Design review of a minibinder against the phage derived protein Gp49-like

The target was the phage derived protein Gp49-like, from Streptosporangiales.

Target sequence: MRQELYDIELEPAVEAWLDTLSDRDHAAVEAAVERLAEFGDRMPYGHARDLGDGLWELRFDISRHSVRLTYWLAEGRRAVLLTAFYKTRDRQPRDVERARKVMAECMAGGLEHGAAHRLYEGRG

Starting binder sequence: MIVFALSRGNAEVEVIKKPGNRYYARVIFRDEEGRVYKRLIYFPRSEYSPEALRRKAEYYLRKYAR

Every structure and every effect on binding described here was computed, not measured, and reflects how a predicted interface was rated.

The first candidate, K18Y+R39T, scored level with the starting design, which remained the baseline. Binder K18 had formed salt bridges with target E15 and D19, whereas tyrosine offered only a hydrogen bond to E15. Threonine gave up R39's salt bridge to target E9 but also removed a positive charge beside target R78. The pose shifted, and these losses and gains may have cancelled.

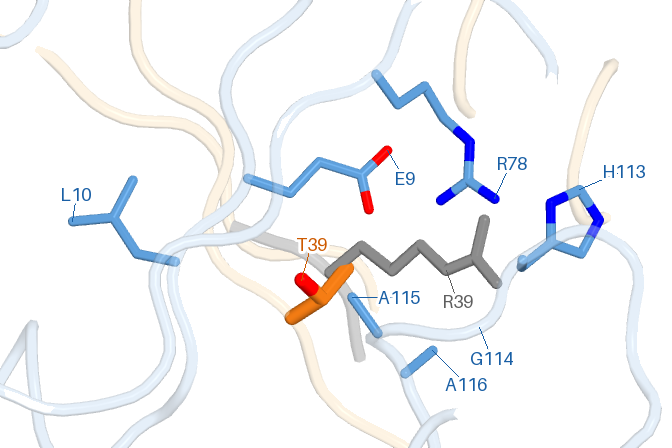
R39T near target E9, L10 and R78, with the old side chain gray, the new one orange and target residues blue. The close-ups each come from a single predicted structure, whose polar contacts are dashed; the text counts only contacts that most of the models share.

D31V+Y42F also left predicted affinity about unchanged and was not kept. Binder position 31 had no stable contact before or after. In a shifted pose, F42 retained the loop's backbone hydrogen bond to target I8 and added packing against target L10 and H26, while binder R22 lost its hydrogen bond to H26.

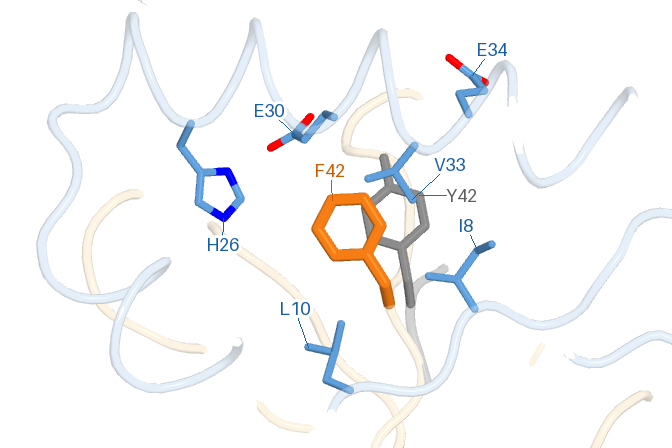
Y42F among target I8, L10, H26, E30 and V33.

E12R scored above the baseline and was carried forward. Neither side chain at this site on the binder's second strand touched the target consistently, so the contacts did not explain the gain.

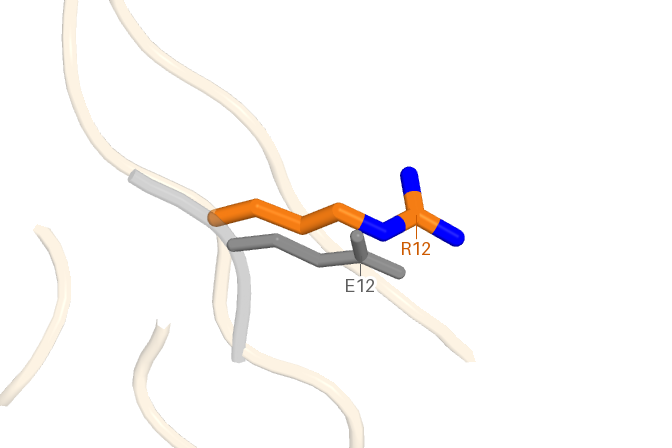
E12R, with no target residue near enough to draw.

P44F was a far better predicted binder and became the baseline. The loop proline had touched only target E34, while phenylalanine reached target I8, E30, V33, E34 and A37. The ring probably helped by covering a largely nonpolar patch between a target strand and helix. The binder also repositioned, moving its Y42 off target V33 and E34 and onto L10.

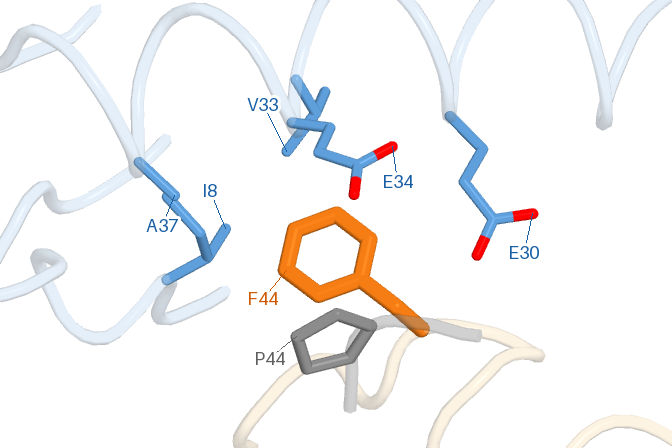
P44F beside target I8, E30, V33, E34 and A37.

With F44I, predicted affinity was lower. Isoleucine contacted only target E34, as proline had. Hydrophobicity alone was apparently insufficient, perhaps because a short, branched side chain could not span the patch.

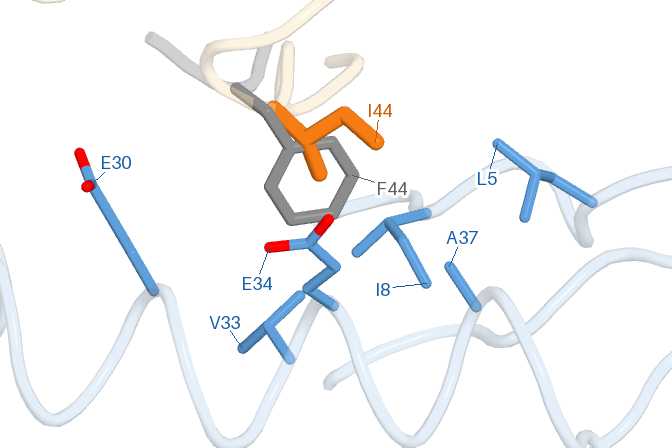
F44I beside target I8, V33, E34 and A37.

L40W was inferior by the score. This residue on the binder's fourth strand kept its backbone pairing with target L10, but its side chain exchanged target E15 for P12, and binder Y24 lost contact with L10. The bulky indole may have disturbed the packing beside the paired strands.

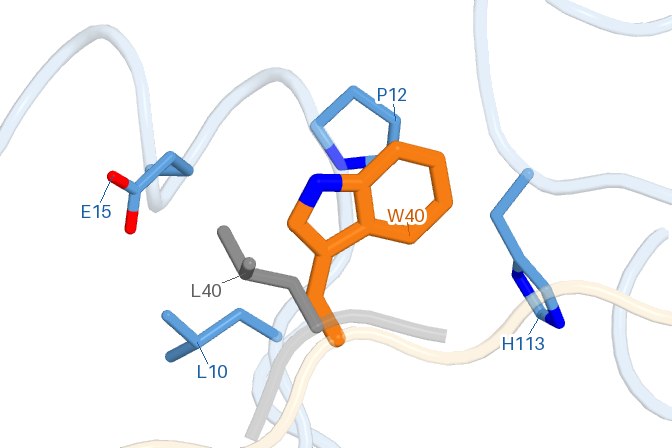
L40W near target L10, P12 and E15.

L40Y likewise scored below the baseline. Tyrosine made the same switch from target E15 to P12, and binder Y24 again parted from target L10. The repeated pattern suggested that leucine fitted here better than a large aromatic ring, and L40 stayed.

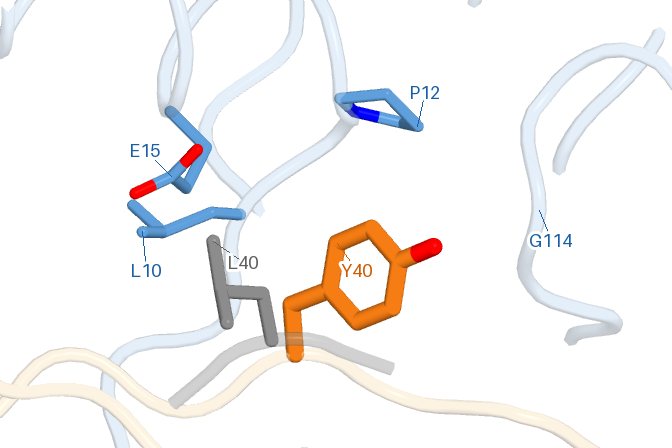
L40Y near target L10, P12 and E15.

F29Q+Y42E gave a far poorer predicted binder, with an altered pose. Glutamine lost F29's contact with target L111. Glutamate preserved the backbone bond to target I8 but none of Y42's packing on target I8, L10, L18, H26 and E30, nor its hydrogen bond to H26. A negative charge was probably ill suited to this partly nonpolar site beside E30, although either mutation could have contributed.

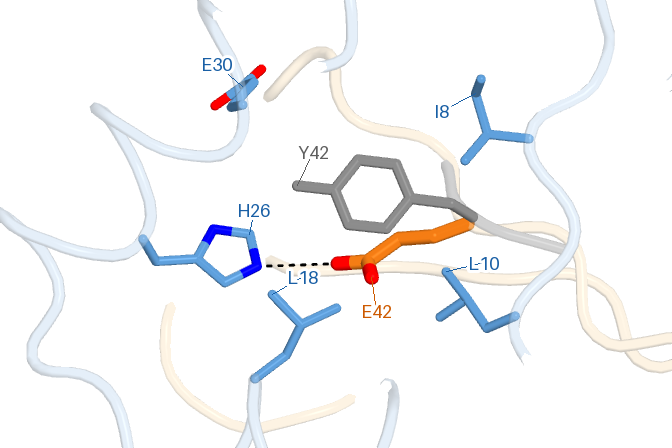
Y42E among target I8, L10, L18, H26 and E30.

Y42F, this time alone, scored far below the baseline, and the binder could not be placed reliably. The missing hydroxyl had hydrogen-bonded to target H26. That bond was absent from the starting design, where Y42F had been tolerated alongside D31V, so the hydroxyl may have mattered more in the pose adopted after P44F.

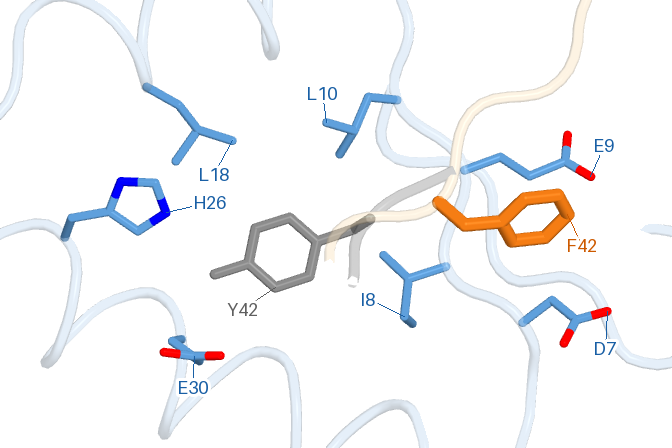
Y42F overlaid on the baseline pose, near target I8, L10, H26 and E30.

Y37R+K38E was superior by the score, and both mutations were kept. Binder Y37 had rested against target L111 and E112, whereas arginine hydrogen-bonded to the backbone of target G109 and G110. K38 had only grazed the target, but glutamate paired its backbone with target L111 and hydrogen-bonded to H113. Binder V36 gained a backbone bond to H113 too. Together the mutations appeared to secure this target loop along the fourth strand.

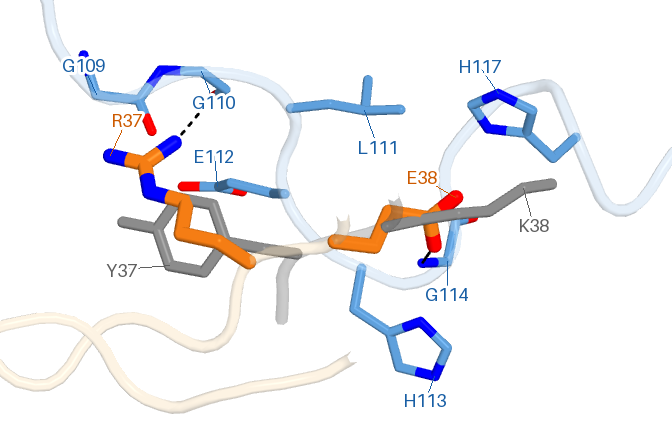
Y37R+K38E alongside target G109, G110, L111, E112 and H113.

I41L made no appreciable difference to the score, so isoleucine stayed. Both of these similarly sized side chains lay against target E9. New contacts elsewhere with target Y120 and R123 came with reduced packing on target H26, L111 and H113.

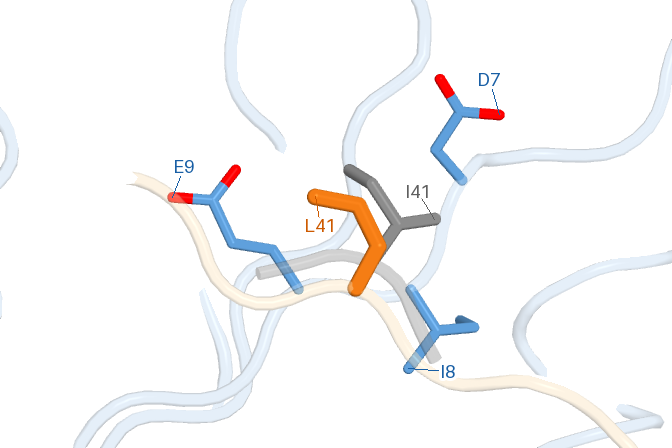
I41L next to target D7, I8 and E9.

Predicted affinity was far lower for R22N+R26D, which yielded no dependable model of the complex. Binder R22 had leaned on target H26 and formed a salt bridge with target E30, while binder R26 had no persistent partner. Making the binder more negative near an acidic surface was a plausible cause, but the two mutations were not tested separately.

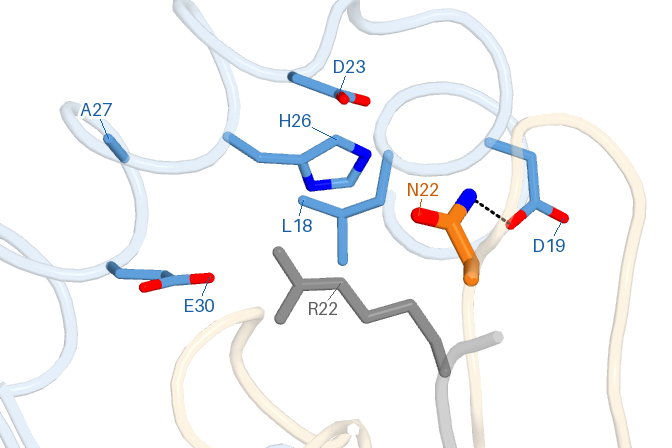
R22N near target D19, D23, H26 and E30.

R37V+E38M scored on a par with the baseline and was set aside. The hydrogen bonds from binder positions 36 to 38 to the target loop disappeared, and valine found no regular partner. Methionine met target A116, however, binder I28 reached target Y120, and binder R39 formed a salt bridge with target E9. These contacts may have compensated.

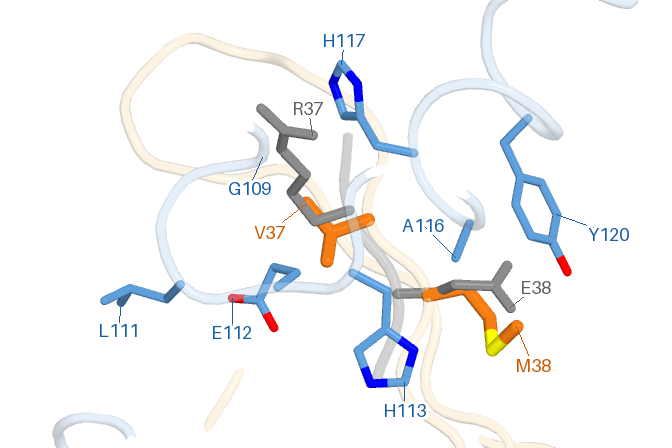
R37V+E38M near target G109, L111, H113 and A116.

F43V+Y60L had higher predicted affinity and became the baseline. Binder position 43 only brushed target E30 in either form, and leucine on the binder's helix gave up Y60's hydrogen bond to target D7. These local contacts did not account for the improvement. It may have been indirect, since binder R12 now lay against target L119 and hydrogen-bonded to the backbone of target R118 and E121.

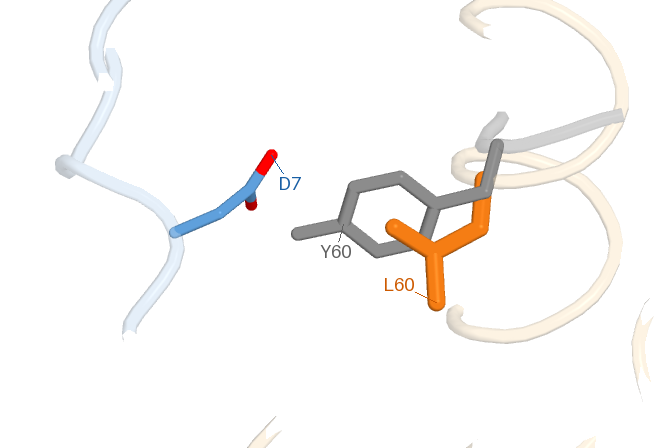
Y60L beside target D7.

N10Y+K63L was neither superior nor inferior by the score and was not adopted. Tyrosine replaced N10's hydrogen bond to target Y120 with packing. Leucine lost K63's salt bridge to target D7 and its hydrogen bond to the target G76 backbone, suggesting that those links were dispensable or were offset elsewhere.

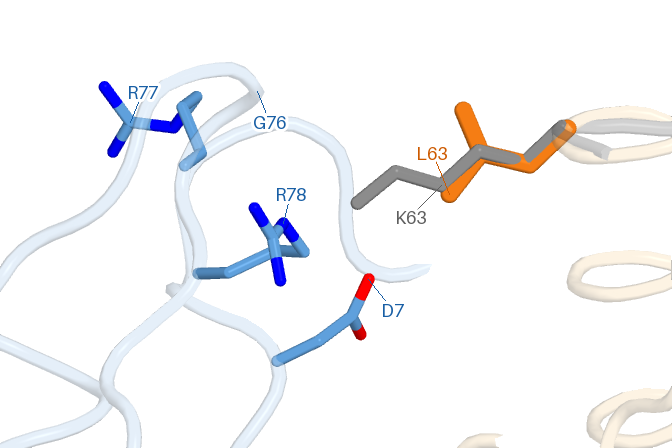
K63L near target D7, G76, R77 and R78.

F44M was a comparable predicted binder, leaving F44 in place. Methionine held on to target E30, V33 and E34 but not I8 or A37. Binder Y42 gained packing on target H26 and V33 while losing its hydrogen bond to H26, so that bond was not always essential. Methionine's long, flexible chain probably supplied reach that isoleucine lacked.

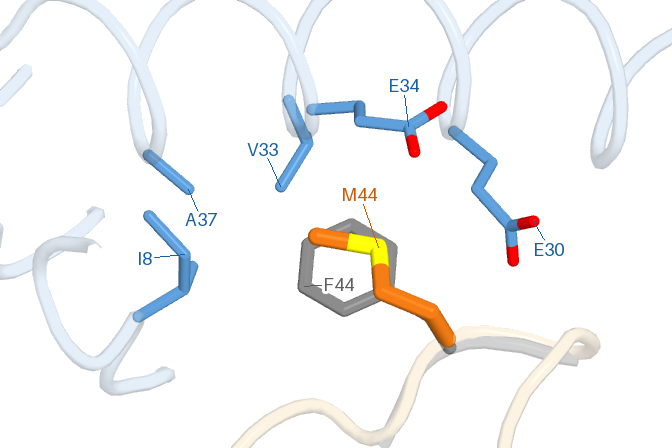
F44M beside target I8, E30, V33, E34 and A37.

The best design overall carried E12R+Y37R+K38E+F43V+P44F+Y60L. It scored far above the start, and its interface was predicted with confidence.

Final binder sequence: MIVFALSRGNARVEVIKKPGNRYYARVIFRDEEGRVRERLIYVFRSEYSPEALRRKAEYLLRKYAR

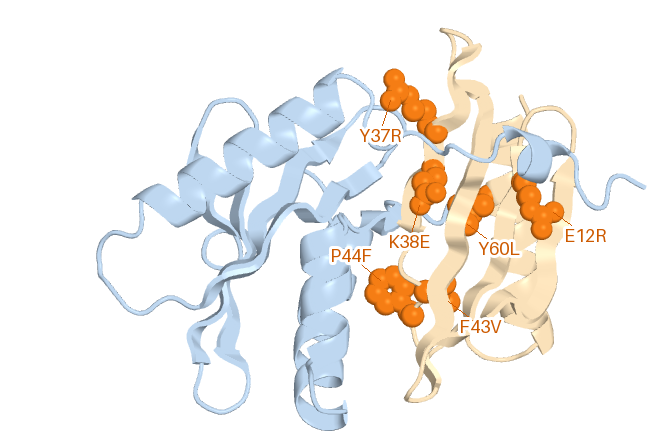
The final complex, with the target pale blue, the binder pale orange and side chains that differ from the start as orange spheres.

Against this target, the predictions favored a binder whose backbone paired with target L10 and I8 through positions 40 and 42. They preferred leucine at 40, tyrosine at 42 once F44 was present, and a far-reaching hydrophobic side chain at 44, either phenylalanine or methionine, against the target helix around V33. Basic binder residues surrounded this core, with K18 facing target E15 and D19, R22 facing D23, and R45 facing E30. Toward the target's C terminus, arginine at binder position 12 and the R37 and E38 pair were favored, although valine and methionine served about as well as that pair. The smaller V43 and L60 were favored jointly.

The changes to avoid, by these predictions, were large aromatics at binder position 40, proline or isoleucine at 44, and replacing Y42 in the presence of F44. Replacing binder R22 and R26 together with neutral and acidic side chains was also strongly disfavored.